The target is a type II toxin-antitoxin system VapC family toxin from an Actinomycetes bacterium.

Target sequence: MTFLDAYGLIALVVDGPAADEVQALLRSGDGRVVTVNLAEAVDVATRVHGASGKDLRSVIEPLLLSRSLVSVVSDEQQAWVAGELRAQHYDRRAQALSLADCFLIAHALADGAAIATADPAVAHVARVENVDLVPLPDSAGRRP

Starting nanobody, numbered sequentially along the chain: EVQLVESGGGLVQAGGSLRLSCVASGIILDDFFHAWYRQPPGNERDWVATIVGESTFYADSVKGRFTVSRDNAKNTLYLQMNSLEPEDTATYYCWDLERNIWGQGTLVTVSS

Folding the sequences together gives this model.
Amino acid sequence: MTFLDAYGLIALVVDGPAADEVQALLRSGDGRVVTVNLAEAVDVATRVHGASGKDLRSVIEPLLLSRSLVSVVSDEQQAWVAGELRAQHYDRRAQALSLADCFLIAHALADGAAIATADPAVAHVARVENVDLVPLPDSAGRRP
Amino acid sequence: EVQLVESGGGLVQAGGSLRLSCVASGIILDDFFHAWYRQPPGNERDWVATIVGESTFYADSVKGRFTVSRDNAKNTLYLQMNSLEPEDTATYYCWDLERNIWGQGTLVTVSS
Repeated sequence: MTFLDAYGLIALVVDGPAADEVQALLRSGDGRVVTVNLAEAVDVATRVHGASGKDLRSVIEPLLLSRSLVSVVSDEQQAWVAGELRAQHYDRRAQALSLADCFLIAHALADGAAIATADPAVAHVARVENVDLVPLPDSAGRRP
Repeated sequence: EVQLVESGGGLVQAGGSLRLSCVASGIILDDFFHAWYRQPPGNERDWVATIVGESTFYADSVKGRFTVSRDNAKNTLYLQMNSLEPEDTATYYCWDLERNIWGQGTLVTVSS
């Protein structure tokens, strides 16, 4: 079981450097996404990459319906954990950890699951919290 | 060389049927994610149908009229289009998620 951040989802649609590794998780049925990170992927793909929400949905929705990708909804327990993680680890300059990423980490902790990410801040906090990491390549082929 | 080649388009009367084919070469189509899209003249590309494993999914505008299928022995993705309407006039493209490749397209024209 491996949770994807928004970067991983966007890589599928834009054929980014991580696309092959994300596809492998989906083929095995191991891919998970927290609904807040799905929302972040829609926002970033639209505002930053100019993708239409319709095109993004045409890829993601069949994957969710087929259960090749499984969405997870957060509850109050996850919200407490996510808030504490951000309060503990956030640094505006060194680790600009988003609240959505804190939900990602909270779910990985609760389920004993791994995180697939190219984000150094997420990777750092995952290691500190003893969350298994699947390092994904960034645009330069580097892995956190 | 990896290619997807669509065929089976043409001119058809409203209410008619066509079957589109998408033949893969240089790769073997697997049981994962394959899709059909269409681009009406002068408009943006629209999603039509997807097959993921043995599951199929359709845009609302084509549900009940179109059927996507895969024949792995022939390395071919199909789109069966029935009860065609003038609004179905478009260039139809197949797409493979794994390789992120598109075919060249095949034109379907539905006359009223």

All structures and binding effects here are model predictions, and experiments might show otherwise.

## Design 1: S55→E

The binder's S55, in CDR2, has no consistent contact with the target. With glutamate in its place, computed binding is essentially unchanged. The longer side chain reaches the target's S66, but this contact seems to add little. The starting design remains the incumbent, the best so far and the base for the next substitution.

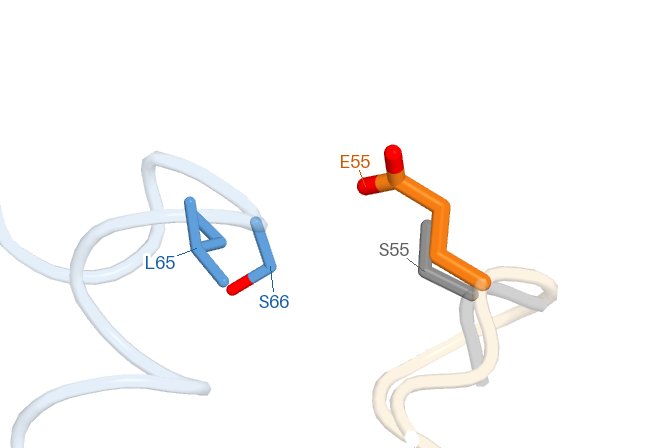
S55→E near the target's L65 and S66, with the old side chain gray, the new one orange and target residues blue. Each close-up shows one of several predicted models, with close polar atoms joined by dashes; only those that persist from model to model count as bonds in the text.

## Design 2: F33→L

In CDR1, F33 rests against V59, P62 and L63, a hydrophobic patch on a target helix. Leucine sends computed binding down, and F33 stays. The variant has no reliably predicted placement, so its contacts cannot be read. Leucine may be too small to cover the patch.

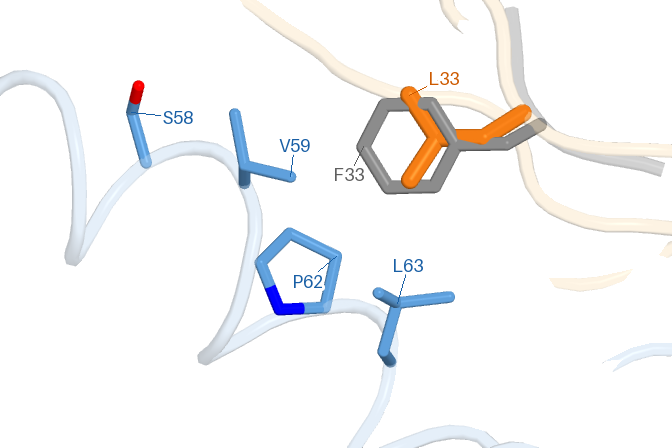
F33→L beside the target's S58, V59, P62 and L63.

## Design 3: F32→I

The neighboring CDR1 residue, F32, lies against the target's L26, R27 and L63. Computed binding falls sharply with isoleucine, which is not kept. The binding geometry becomes uncertain, perhaps because a compact, branched side chain cannot replace a flat ring against the leucines and arginine.

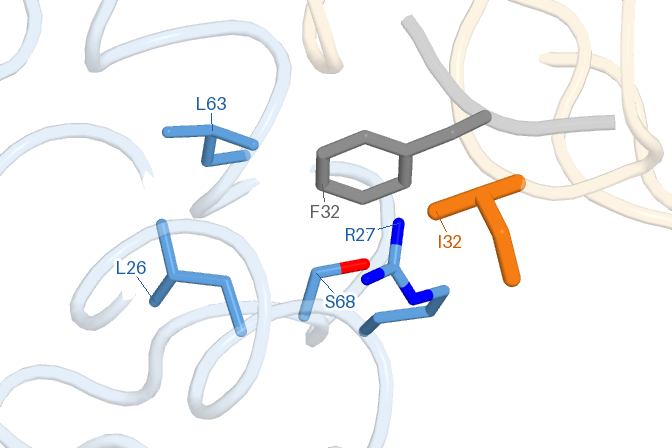
F32→I with the target's L26, R27, L63 and S68.

## Design 4: F33→I

Isoleucine now replaces the F33 ring that covers the target's V59, P62 and L63. Computed binding goes far down, and the incumbent stands. Again no dependable complex emerges. Together with design 2, this suggests that hydrophobicity alone is insufficient here.

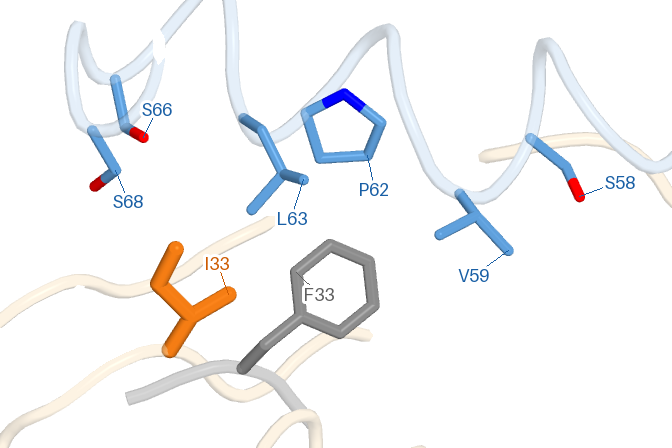
F33→I among the target's S58, V59, P62, L63, S66 and S68.

## Design 5: E98→S

E98, in CDR3, touches the target's Q23 and forms a salt bridge with its R27. Serine raises computed binding, making this design the incumbent. S98 hydrogen-bonds to R27, and the binder's N100 gains a hydrogen bond to the target's D15. A smaller residue may let the loop settle more comfortably, outweighing the lost charge pair.

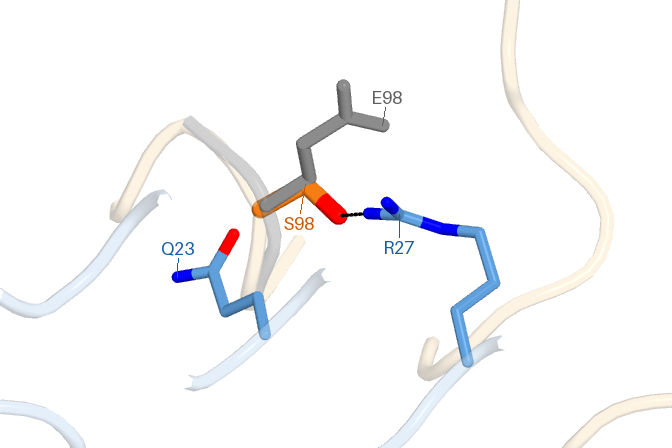
E98→S next to the target's Q23 and R27.

## Design 6: D30→I/T50→W

D30 in CDR1 forms a salt bridge with the target's R27, while T50 in CDR2 touches its P62. Computed binding goes down with this pair, and neither is retained.

I30 makes no lasting contact, although the binder's D31 takes up a salt bridge with R27. W50 meets the target's S58 and P62, while framework residues Y37 and W47 lose hold of S58. The binder's F32 and S55 newly reach the target's S68 and S66, respectively. Tryptophan may crowd out the framework, but the effects of the two substitutions cannot be separated.

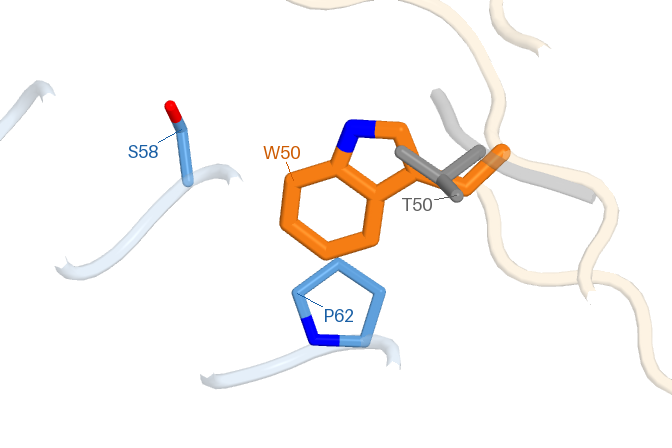
T50→W beside the target's S58 and P62.

## Design 7: S98→L

Leucine replaces the CDR3 serine that hydrogen-bonds to the target's R27. The drop in computed binding is large, so S98 remains. The model cannot place this variant with confidence. A bulky, nonpolar side chain probably fits poorly beside the target's polar Q23 and R27.

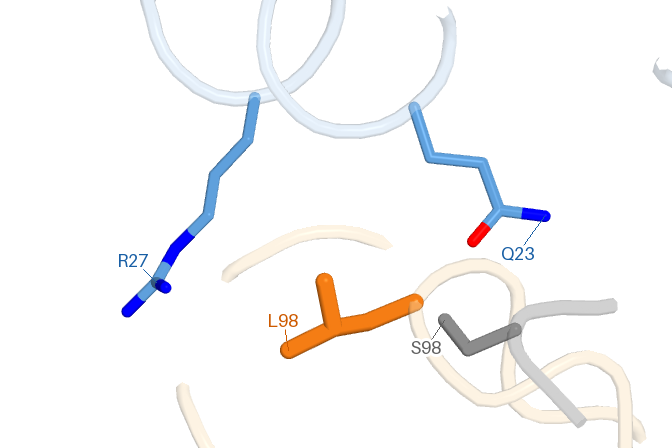
S98→L near the target's Q23 and R27.

## Design 8: F33→Q

Glutamine puts a flexible amide where F33 meets the target's V59, P62 and L63. Computed binding goes down steeply, leaving the incumbent in place. Q33 hydrogen-bonds to the backbone of V59 and still touches L63, but no longer covers V59 and P62. The hydrogen bond apparently cannot repay the lost hydrophobic contact.

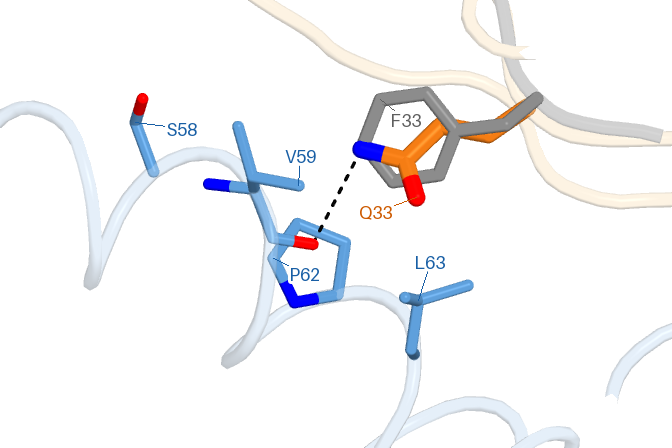
F33→Q with the target's S58, V59, P62 and L63.

## Design 9: F33→Y

Tyrosine adds a hydroxyl to the F33 ring, which sits on the target's V59, P62 and L63. Up goes computed binding, and Y33 joins S98 in the new incumbent. The ring keeps its contacts, and the residue now hydrogen-bonds to the target backbone at S58 and V59. Unlike glutamine, tyrosine adds polar bonding while preserving the packing, which likely explains the gain.

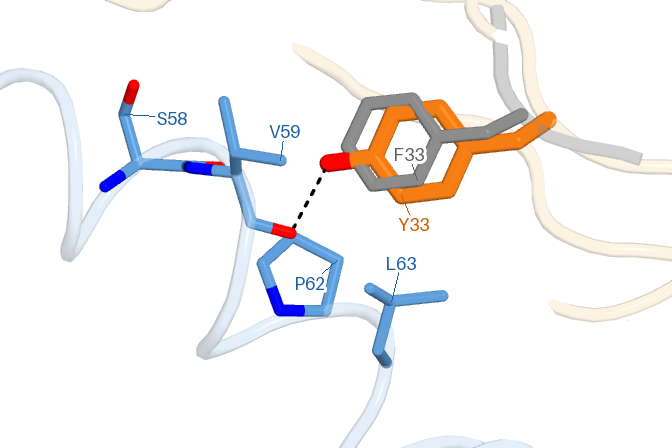
F33→Y against the target's S58, V59, P62 and L63.

## Design 10: F57→E

F57, in CDR2, lies across the target's P62, L65 and S66. Glutamate lowers computed binding and is set aside. E57 still touches P62 and L65, while the binder's S55 picks up the contact with S66. Holding a charged group against nonpolar side chains may be costly, since they cannot replace the water it gives up.

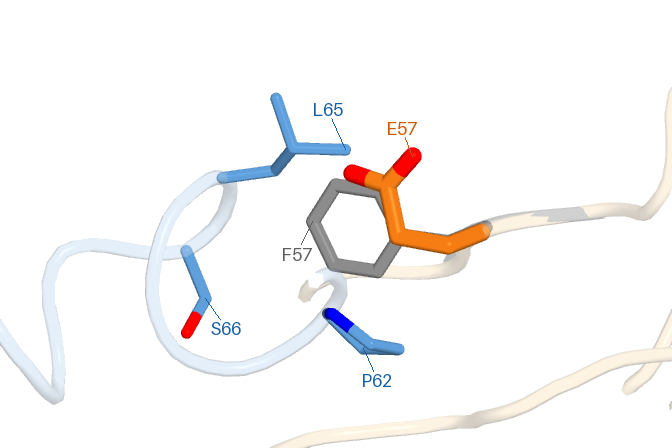
F57→E by the target's P62, L65 and S66.

## Design 11: Y33→L

Y33 covers the target's V59, P62 and L63 and hydrogen-bonds to its backbone at S58 and V59. With leucine, computed binding goes far down, so tyrosine stays. L33 touches only L63, and the binder's V52 loses contact with the target's P62. Giving up both ring and hydroxyl plausibly explains a steeper fall than in design 2.

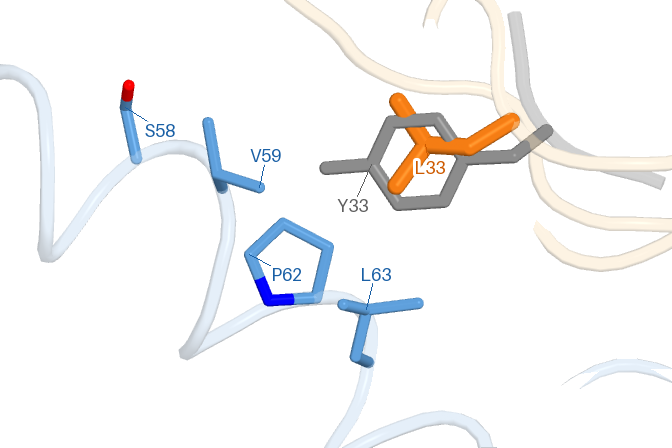
Y33→L near the target's S58, V59, P62 and L63.

## Design 12: F32→L

Leucine takes the place of F32, which contacts the target's L26, R27 and L63. A large decrease in computed binding follows, and F32 is retained. As with isoleucine, the predicted placement is unreliable. Moving the branch point does not help, suggesting that both side chains lack the ring's breadth.

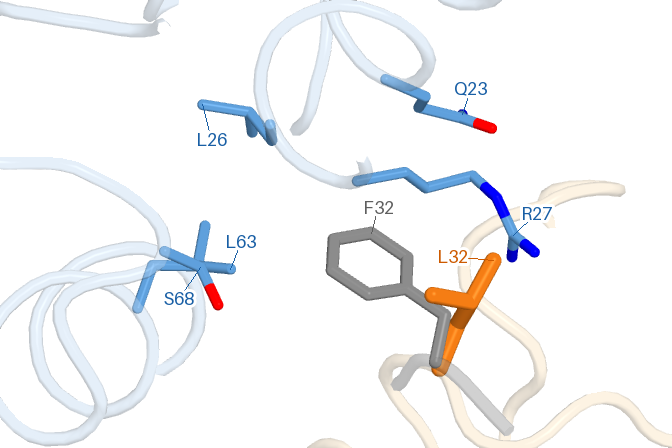
F32→L, with the variant laid onto the earlier design's pose, near the target's Q23, L26, R27, L63 and S68.

## Design 13: S98→A

Alanine removes the hydroxyl of S98, which in this comparison only grazes the target's D20, Q23 and R27. Computed binding holds about level, and the incumbent keeps serine. A98 brushes the same residues just as lightly. The benefit in design 5 therefore probably owes more to small size than to the serine's hydrogen bond.

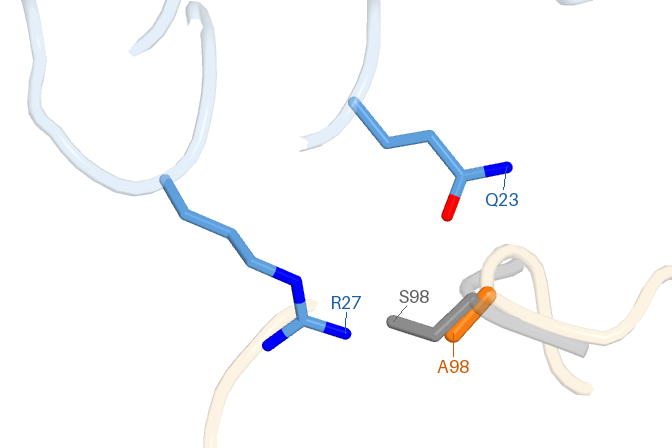
S98→A beside the target's Q23 and R27.

## Design 14: F32→K

Lysine introduces a positive charge where F32 meets the target's L26, R27 and L63. There is little change in computed binding, and the incumbent stays. The binder adopts a different pose, however, with K32 forming a salt bridge to the target's D20. This alternative arrangement does not show that lysine suits the site the ring occupied.

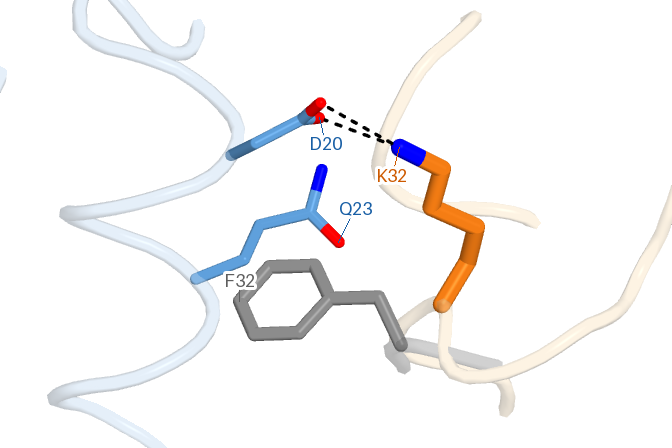
F32→K, with the old binder laid onto the new pose, near the target's D20 and Q23.

## Design 15: D30→Y/F32→N

Both substitutions lie in CDR1, where D30 pairs with the target's R27 and F32 contacts its L26, R27 and L63. Computed binding drops heavily, and neither is carried forward. No trustworthy arrangement is predicted. Losing the ring could be enough, given designs 3 and 12, but the change at position 30 may also contribute.

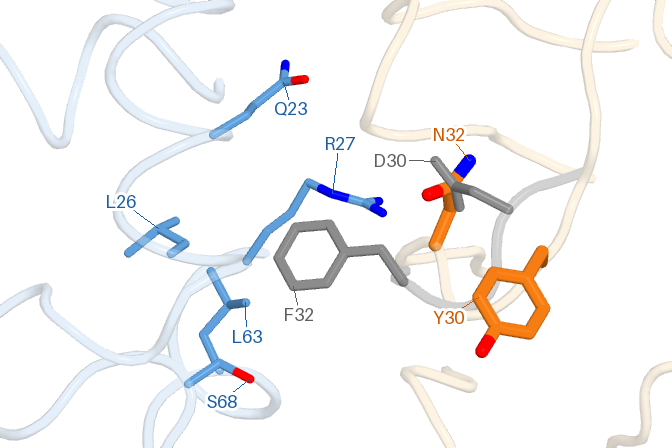
D30→Y/F32→N, with the variant laid onto the earlier design's pose, near the target's Q23, L26, R27, L63 and S68.

## Design 16: F57→S

Serine removes the F57 ring from the target's P62, L65 and S66. Computed binding stays about the same, and F57 remains in the incumbent. S57 touches only P62, while the binder's S55 reaches S66. The target's K54 loses its salt bridge with the binder's D46 but gains contact with the binder's Y37 and W95. The ring thus seems dispensable, which points to glutamate's charge as the likelier problem in design 10.

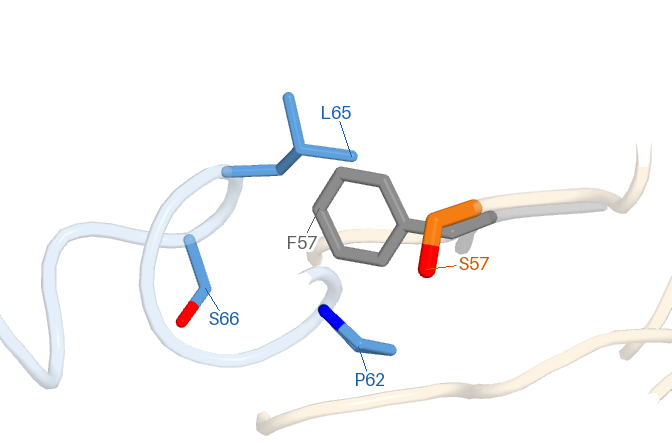
F57→S with the target's P62, L65 and S66.

## Design 17: F32→W/S55→E

F32 in CDR1 contacts the target's L26, R27 and L63, whereas S55 in CDR2 has no stable partner. Together, the substitutions send computed binding up, and both enter the incumbent. W32 keeps the phenylalanine's contacts and extends to the target's Q23, while E55 reaches its S66. Since S55→E alone made little difference in design 1, the broader ring is the likelier cause, although it is never tested alone.

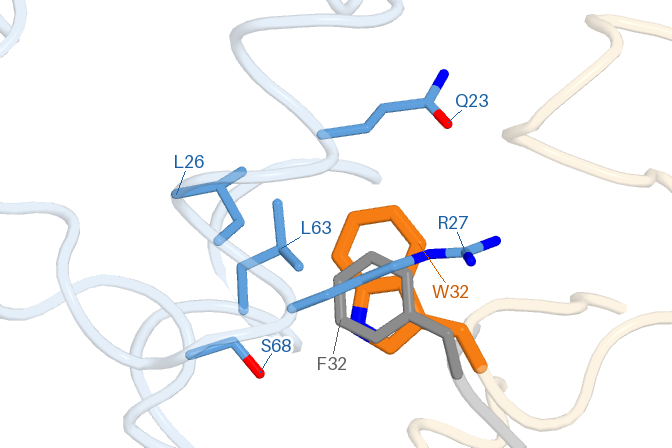
F32→W against the target's Q23, L26, R27, L63 and S68.

## The final design

Design 17 is the best overall, carrying F32→W/F33→Y/S55→E/E98→S. Its computed binding is far above that of the starting nanobody, and its interface is predicted with confidence.

Final sequence: EVQLVESGGGLVQAGGSLRLSCVASGIILDDWYHAWYRQPPGNERDWVATIVGEETFYADSVKGRFTVSRDNAKNTLYLQMNSLEPEDTATYYCWDLSRNIWGQGTLVTVSS

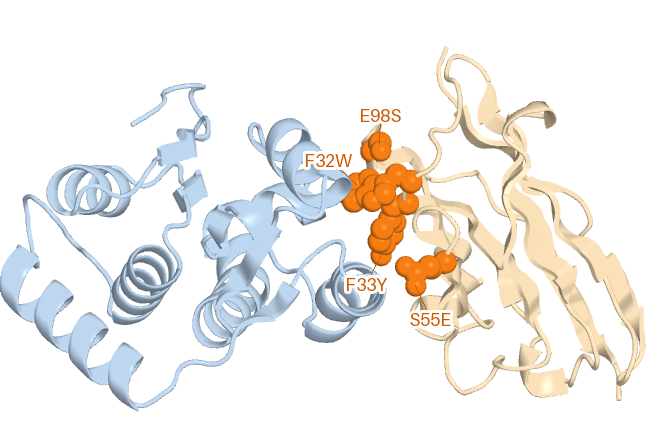
The final complex, with the target pale blue, the binder pale orange and side chains that differ from the start as orange spheres.

The predictions favor aromatic residues at binder positions 32 and 33, which appear to carry the interface. Position 32 suits a broad ring against the target's Q23, L26, R27 and L63. Position 33 does best with tyrosine, which covers the target's V59, P62 and L63 while hydrogen-bonding to the helix backbone. Leucine and isoleucine are disfavored at both positions, as is glutamine at 33.

Binder position 98 favors a small residue, serine or alanine, over glutamate and especially leucine. Position 57 accepts phenylalanine or serine but disfavors glutamate, and position 55 seems tolerant of either serine or glutamate.

The final model also retains salt bridges from the binder's D30 and D46 to the target's R27 and K54, respectively, and framework contacts from Y37 and W47 to the target's S58. Their individual worth is not established. Around these contacts, the predictions favor keeping both CDR1 rings and avoiding bulk beside the target's Q23 and R27 at binder position 98.